Our starting design is a nanobody that sits against two helices and an adjoining loop of a Roseobacteraceae monooxygenase, touching it almost entirely through CDR3.

Target sequence: MITEIVTFKVPRTMPREAVLEAFEDSAAAWRAHPKLRRKAYLFDAEAGIAGGVYSWDSIADAKAAHGEDFLARVERVFGSRPTFQYFETPLIVENARDAG

Starting nanobody: EVQLVESGGGLVQPGRSLTLSCAASGFTFSKGLVGWYRQAPGKQRELVAAIHGDKIKYADSVKGRFTISRDNAKNSIYLQMNSLRPEDTALYYCAKLIFRNSLDPFGAVPDYWGQGTQVTVSS

A model of the two together, with the target as the first chain:
């Protein structure tokens, strides 16, 4: 199990709802991805940082999903280059959720 | 996923009209900022027209000749091209745009593209 953290800068002029729209537009492809276990989208509007936390079986799967097309899209939509961090994930704790 | 499929391109004589269509899916169409771009041989892809809600923008070169419209019930965008000129010859792309600059009502960048449809204006 591999945890991948991807972060990139967001333009100061880009409104929150546009950032969220860009996330939503990409979500269907991630839902259909055969190797991705989980993705959490990240946004810190004050710092101007967006990204994602991804769970994969392997680093190879993570790198294949985040190739040149992904980099080009981040540069096109957000005007920045992403940073990638990879962690082995030896333990996961998942708690029961309350009814919503 | 976001998908855009253009149709309606062809060969036409100068002064004639052509209507391009774009079928869109994979996003909330009524809220989307969508538009048409074109790329002539040896040139960069340029914005032709964009629509966001009730707001519309045209490139100066097509203003008064082209009309963009949207049919939310059919998830479709149209480009009516009248008084076509040889310089309108290009590959026309439908695009989904993302708004990037709140200081400019059309400060947006394309995120997703269709395959393009060829328009050739020649006598």
């Amino acid at each position: 199990m591999i945890t991948e953290i991807v972060t990139f800068k967001v333009p100061r002029t880009m409104p929150r709802e546009a950032v969220l729209e860009a996330f939503e537009d990409s979500a269907a492809a991630w839902r259909a991805h055969p190797k991705l276990r989980r993705k959490a989208y990240l946004f810190d509007a004050e710092a101007g940082i967006a990204g994602g936390v991804y769970s994969w079986d392997s680093i190879a799967d993570a790198k294949a999903a985040h190739g040149e097309d992904f980099l080009a899209r981040v540069e096109r939509v957000f005007g920045s280059r992403p940073t990638f961090q990879y962690f082995e994930t030896p333990l996961i704790v998942e708690n029961a959720r309350d009814a919503g | 996923e976001v998908q855009l499929v253009e149709s309606g391109g062809g060969l036409v004589q100068p002064g004639r009209s052509l209507t391009l269509s774009c079928a869109a899916s994979g996003f909330t169409f009524s809220k989307g900022l969508v538009g048409w771009y074109r790329q002539a041989p040896g040139k960069q892809r340029e914005l032709v027209a964009a629509i966001h809600g009730d707001k519309i923008k045209y490139a100066d070169s097509v203003k008064g000749r082209f009309t963009i419209s949207r049919d939310n019930a059919k998830n479709s965008i149209y480009l009516q091209m009248n008084s076509l000129r040889p310089e309108d010859t290009a590959l026309y792309y439908c695009a989904k745009l993302i708004f990037r600059n709140s200081l400019d009502p059309f400060g947006a960048v394309p995120d997703y593209w269709g395959q393009g449809t060829q328009v050739t204006v020649s006598s």

The structures we will discuss are computed, so every effect on binding is a prediction rather than a measurement. Residues are numbered sequentially along each chain, not by an antibody scheme.

Let's follow CDR3. Lys96 forms salt bridges with target Glu21 and Asp25, and Ile98 lies against target Glu21, Ala22 and Val77. Phe99 through Ser102 run along the target's loop from Pro11 to Pro15. Farther on, Asp111 pairs with target Arg73 and Arg76, while Tyr112 rests on target Asp25. This is our first working design, and each step is compared with the working design of the moment.

## Step 1: Positions 57, 101 and 103

Lys57→Glu/Asn101→Gly/Leu103→Phe is predicted to leave binding about the same. Positions 57 and 103 make no lasting contact, and residue 101 leaves target Thr13 to graze Pro15, Glu17 and Ala18. The nanobody shifts: its Leu33 and His52 gain hydrogen bonds to target Glu21, while Ile98 slips off that residue. Gains and losses may cancel, and we keep the starting design.

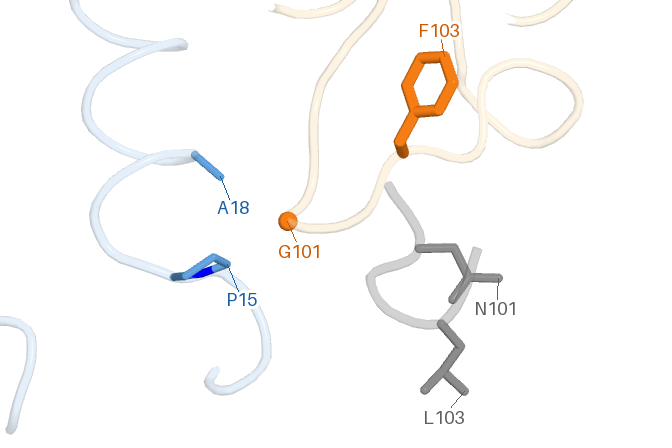
Asn101→Gly/Leu103→Phe near target Pro15 and Ala18, with the old binder laid onto the new pose, old side chains gray, new ones orange and target residues blue. The close-ups each come from a single predicted structure, whose polar contacts are dashed; the text follows the consensus of the predictions, so the two can differ.

## Step 2: Positions 99, 101 and 111

Phe99→Tyr/Asn101→Met/Asp111→Ser is expected to hurt. The variant cannot be placed reliably, so we reason from the old contacts. Serine lacks the charge that pairs Asp111 with target Arg73 and Arg76, a plausible cost, although the other substitutions may contribute.

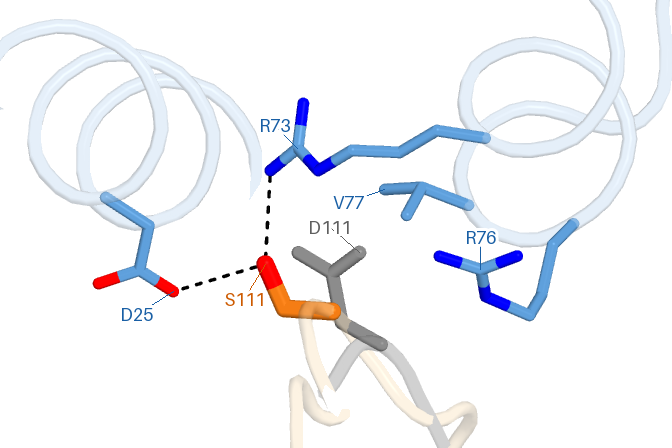
Asp111→Ser beside target Asp25, Arg73, Arg76 and Val77.

## Step 3: Position 98

On its own, Ile98→Thr is predicted to impair binding. Isoleucine covers a patch that includes target Ala22 and Val77. No dependable structure emerges for threonine, but its hydroxyl is probably a poor match for those nonpolar side chains.

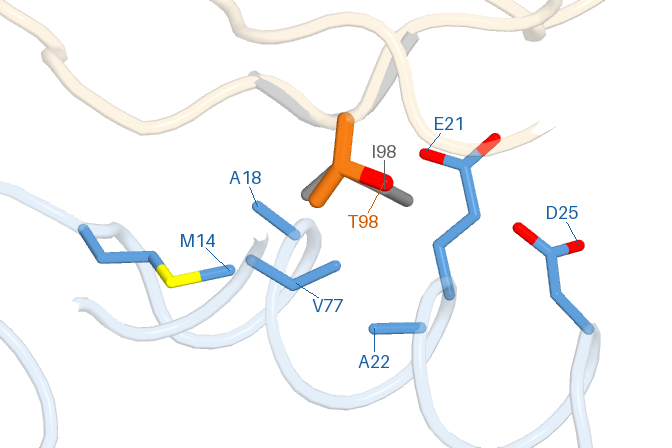
Ile98→Thr among target Ala18, Glu21, Ala22 and Val77.

## Step 4: Positions 101 to 103

With Asn101→Gln/Ser102→Gly/Leu103→Arg, binding is predicted to be badly impaired. In the working design, Asn101 and Ser102 both engage target Thr13. Replacing three consecutive residues may reshape this stretch, but the new arrangement is uncertain and no single substitution can be blamed.

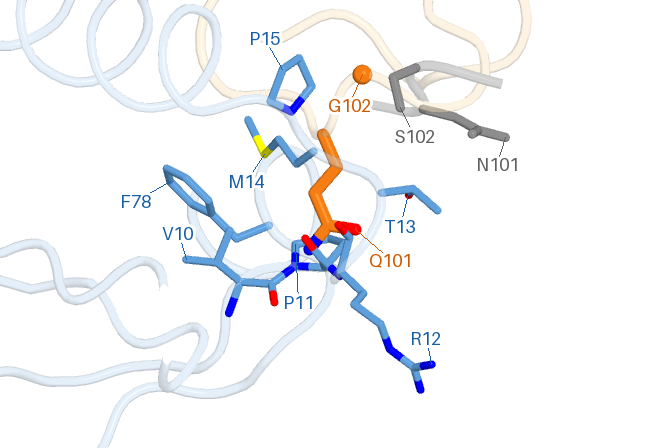
Asn101→Gln/Ser102→Gly near target Thr13, Met14 and Pro15, with the variant laid onto the earlier pose.

## Step 5: Positions 101 and 112

Asn101→Pro/Tyr112→Asp is expected to hurt greatly, and it yields no trustworthy complex. There are two possible reasons. Proline constrains the backbone beside target Thr13, and aspartate puts a negative charge where a ring had rested on the target's negative Asp25.

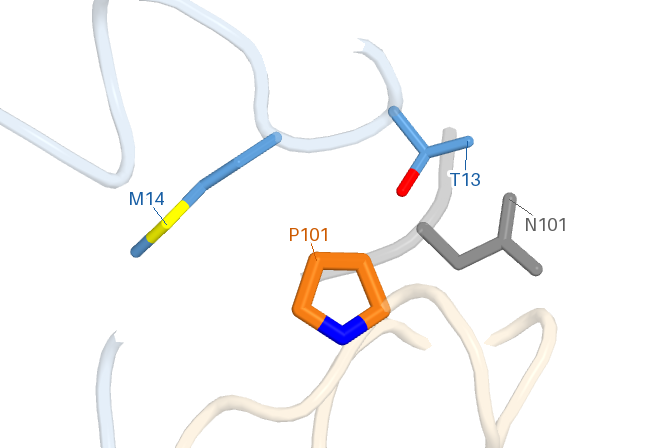
Asn101→Pro next to target Thr13 and Met14.

## Step 6: Position 111

The single substitution Asp111→Gln is predicted to impair binding severely. Asp111 sits near the like charge of target Asp25, so a neutral residue might seem a relief. Although the variant's placement is unresolved, the result suggests that the salt bridges to target Arg73 and Arg76 outweigh that repulsion.

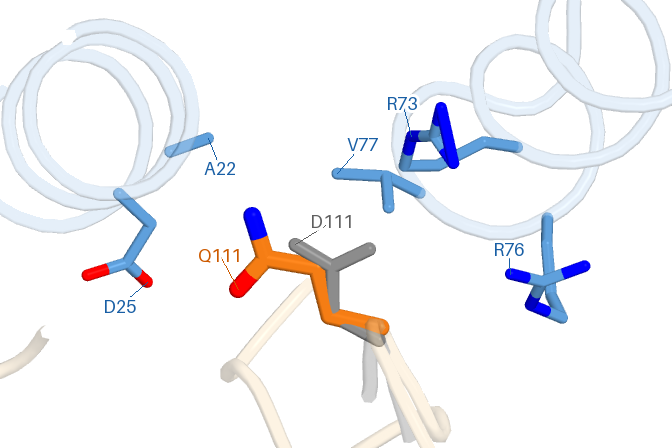
Asp111→Gln with target Asp25, Arg73 and Arg76.

## Step 7: Position 100

Arg100→Lys is expected to hurt, despite keeping the charge. Arginine lies against target Pro11 and Met14 and hydrogen-bonds to the backbone of target Arg76. Lysine gives no clear binding geometry, perhaps because its amine cannot match the reach and flat shape of a guanidinium group.

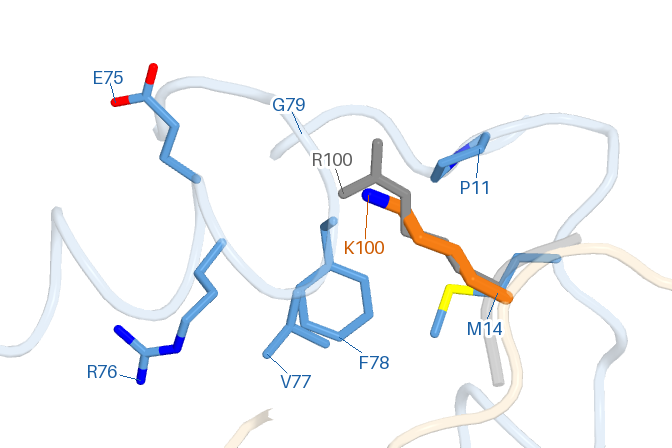
Arg100→Lys amid target Pro11, Met14, Arg76 and Phe78.

## Step 8: Position 101

Asn101→Gly, this time alone, is predicted to improve binding. Where asparagine leaned on target Thr13, glycine only brushes target residues 13 to 15. The nanobody's Ser102 loses its hydrogen bonds to that threonine, while framework Trp113 gains contact with target Arg76. Glycine's flexibility may let CDR3 settle more comfortably. This becomes the working design.

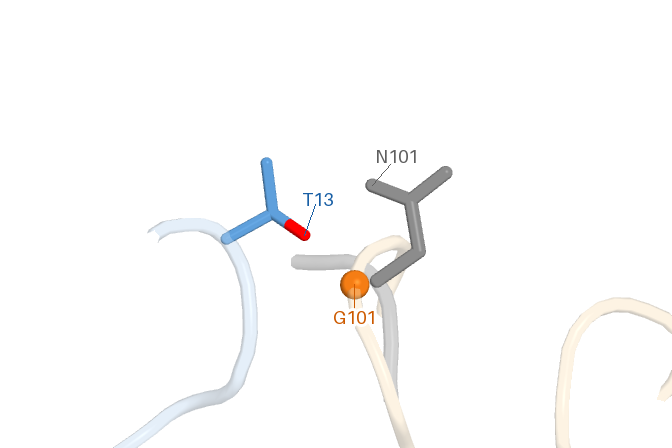
Asn101→Gly beside target Thr13.

## Step 9: Position 102

Adding Ser102→Gly makes little predicted difference. The serine has no stable contact at this point, and glycine merely skims target Thr13. Phe99 gains contact with target Pro15, but Arg100 leaves target Phe78 and Trp113 leaves target Arg76. The trade looks even, and serine stays.

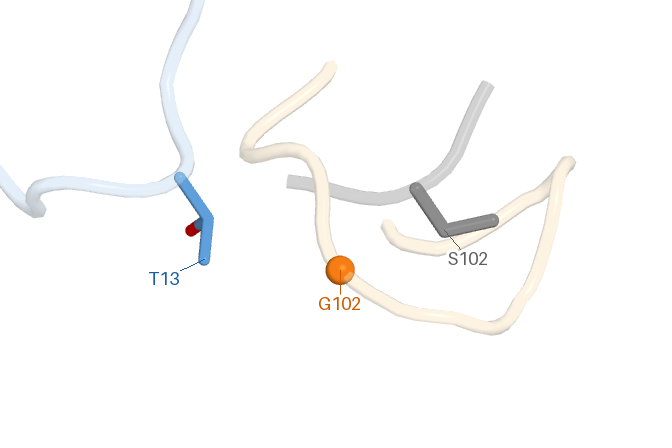
Ser102→Gly near target Thr13.

## Step 10: Positions 100, 111 and 112

Arg100→Ser/Asp111→Thr/Tyr112→Trp is expected to hurt badly. The complex is too uncertain to interpret, but gone are both the arginine reaching target Pro11 and Phe78 and the charge facing target Arg73 and Arg76. Steps 6 and 7 make these likely culprits, leaving tryptophan's role unknown.

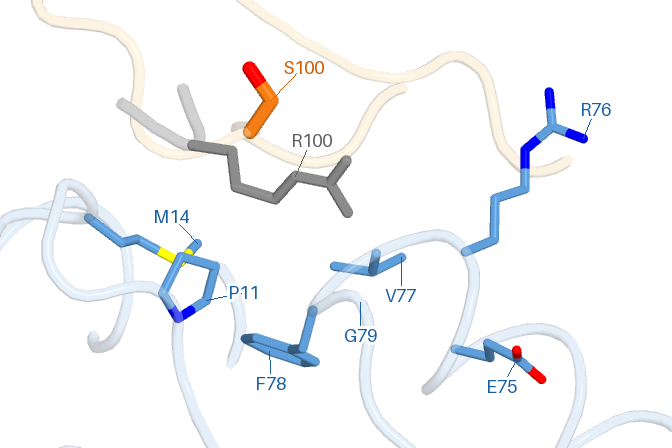
Arg100→Ser with target Pro11, Met14, Arg76 and Phe78.

## Step 11: Positions 101 and 105

Gly101→Asn/Pro105→Leu is predicted to impair binding. The restored asparagine hydrogen-bonds to target Thr13, and position 105 has no persistent contact either way. Among several rearrangements, Lys96 loses its salt bridge to target Glu21. Proline may have been supporting the shape of CDR3, though we cannot separate the two substitutions.

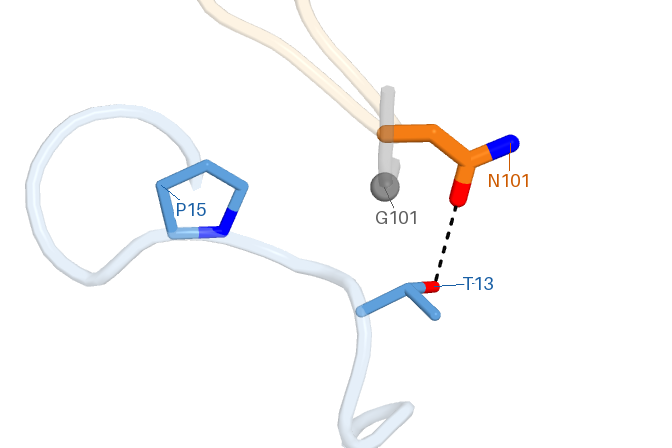
Gly101→Asn by target Thr13 and Pro15.

## Step 12: Positions 101, 102 and 112

Together, Gly101→Asn/Ser102→Gly/Tyr112→Phe are expected to help. Asn101 only grazes target Thr13, but Gly102 makes a backbone-to-backbone hydrogen bond with it. Phe112 stays on target Asp25 while giving up tyrosine's hydrogen bond to target Arg73. Nonpolar contacts also appear: Ile98 with target Ala18, Phe99 with target Pro15, and Val109 with target Val77. A better-seated loop may explain the gain, and all three substitutions enter the working design.

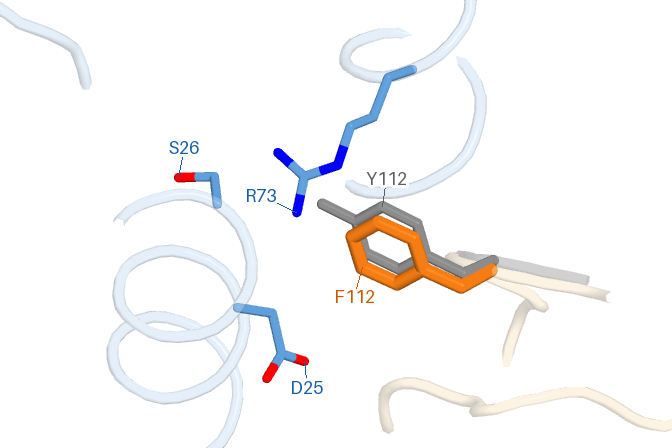
Tyr112→Phe beside target Asp25, Ser26 and Arg73.

## Step 13: Positions 52, 105 and 112

The prediction for His52→Tyr/Pro105→Phe/Phe112→Tyr is impaired binding. Tyr112 recovers its hydrogen bond to target Arg73, yet Arg100 loses its packing against target Pro11 and Met14, and Val109 leaves target Val77. Positions 52 and 105 do not steadily touch the target, so any effect of theirs is probably indirect. Notice that an added hydrogen bond does not guarantee a better design.

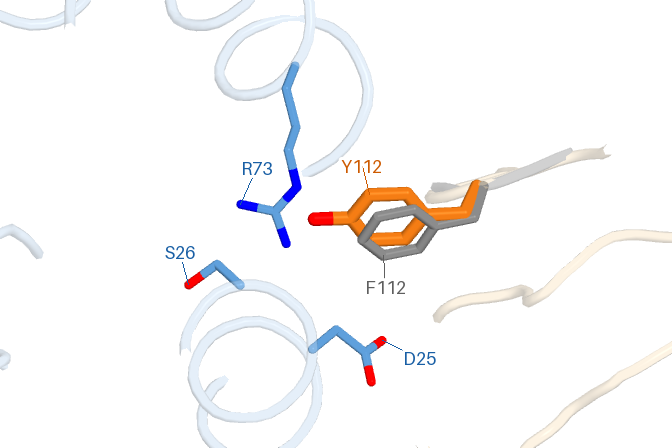
Phe112→Tyr beside target Asp25, Ser26 and Arg73.

## Step 14: Position 98

Ile98→Val is expected to be roughly neutral, so isoleucine remains. Valine keeps target Ala18 and exchanges target Glu21 and Ala22 for Val77, while Arg100 and Val109 lose some packing. Recall threonine in step 3: it has nearly valine's shape, which suggests that polarity was the trouble, although the surrounding design has since changed.

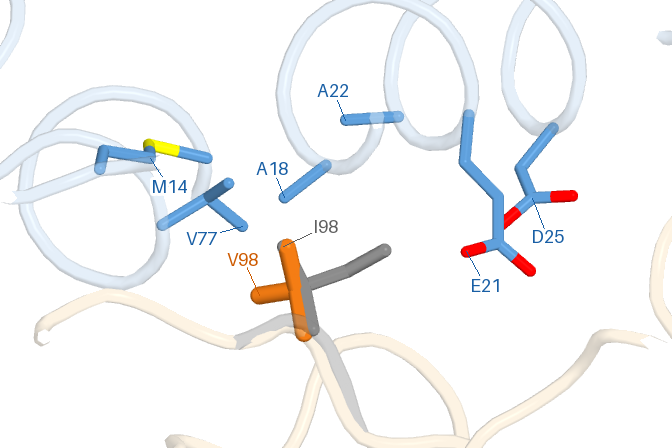
Ile98→Val among target Ala18, Glu21, Ala22 and Val77.

## Step 15: Position 31

In CDR1, Lys31→Arg is predicted to impair binding. Lysine makes only glancing contact with target Glu21, and arginine holds none. Elsewhere, Lys96 loses packing against target Asp25, and Arg100 loses its hold on target Met14. The local contacts do not explain these changes.

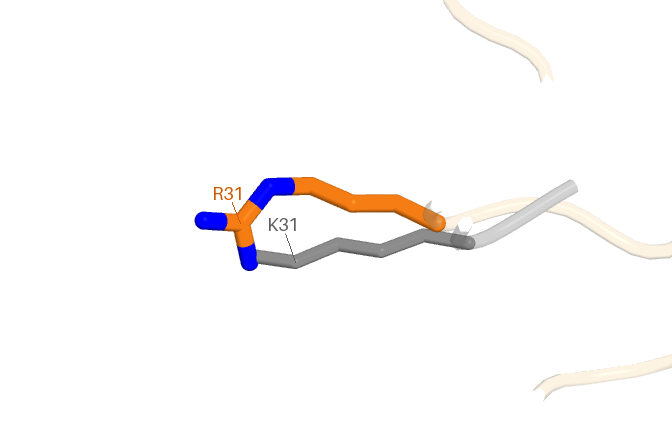
Lys31→Arg, with no target residue close enough to draw.

## Step 16: Positions 98, 100 and 109

Ile98→Trp/Arg100→Ser/Val109→Phe is expected to hurt substantially. Without a credible structure, we can only infer why. Large rings may crowd the surface around target Ala18, Ala22 and Val77, and serine is too short to span target Pro11 and Arg76 as arginine does.

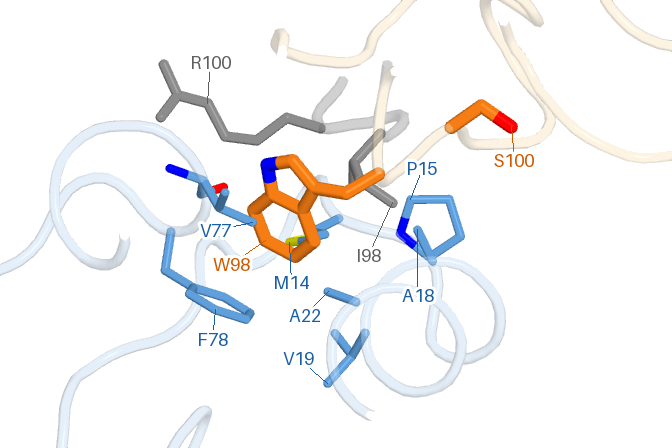
Ile98→Trp/Arg100→Ser near target Met14, Ala18, Ala22 and Val77, with the variant laid onto the earlier pose.

## Step 17: Positions 103 and 106

Leu103→Tyr/Phe106→Trp is predicted to improve binding. Leucine scarcely reached target Pro15, whereas tyrosine rests against it and hydrogen-bonds to target Glu17. Aromatic rings suit proline's surface, and a hydroxyl suits a carboxylate. Position 106 forms no lasting contact before or after, so tyrosine offers the readier explanation, but its effect is not isolated. We carry both forward.

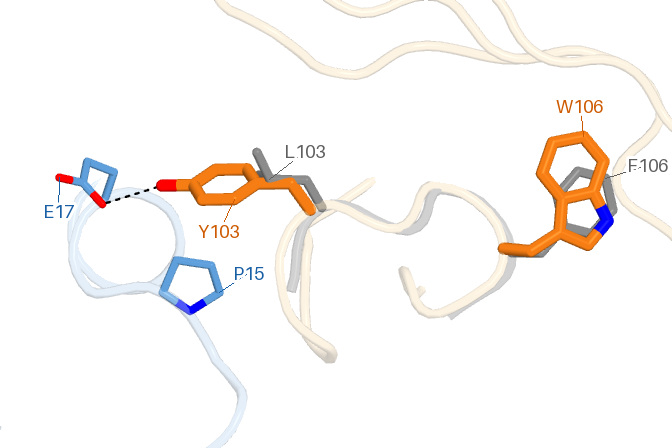
Leu103→Tyr/Phe106→Trp with target Pro15 and Glu17.

## The resulting design

The best design overall is the one from step 17: EVQLVESGGGLVQPGRSLTLSCAASGFTFSKGLVGWYRQAPGKQRELVAAIHGDKIKYADSVKGRFTISRDNAKNSIYLQMNSLRPEDTALYYCAKLIFRNGYDPWGAVPDFWGQGTQVTVSS

It differs from the start by Ser102→Gly/Leu103→Tyr/Phe106→Trp/Tyr112→Phe, with position 101 back at asparagine. It is predicted to bind far better than the starting nanobody, with moderate confidence in the modeled interface.

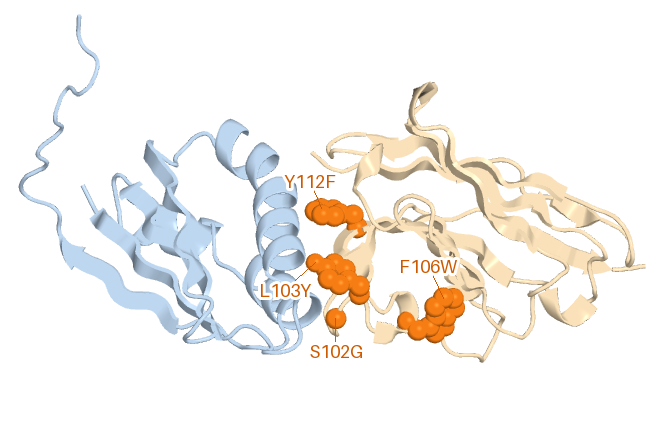
The whole final complex, with the target pale blue, the binder pale orange and side chains that differ from the start as orange spheres.

So what does this target want from a binder? The predictions favor a CDR3 that answers both of its charged patches, with Lys96 facing target Glu21 and Asp25 and a negative Asp111 facing target Arg73 and Arg76, though Lys96 itself was never varied. They favor arginine at 100 to link the target's loop and helix, and a modest nonpolar side chain, isoleucine or valine, at 98.

Around that core, they favor Gly102 at target Thr13, Tyr103 at target Pro15 and Glu17, and Phe112 on target Asp25, each supported only in combination.

They argue against neutralizing Asp111, shortening Arg100, making position 98 polar or putting arginine at 31. With less certainty, because these changes came with others, they also discourage bulky rings at 98 and 109, an acid at 112, proline at 101 and the loss of Pro105.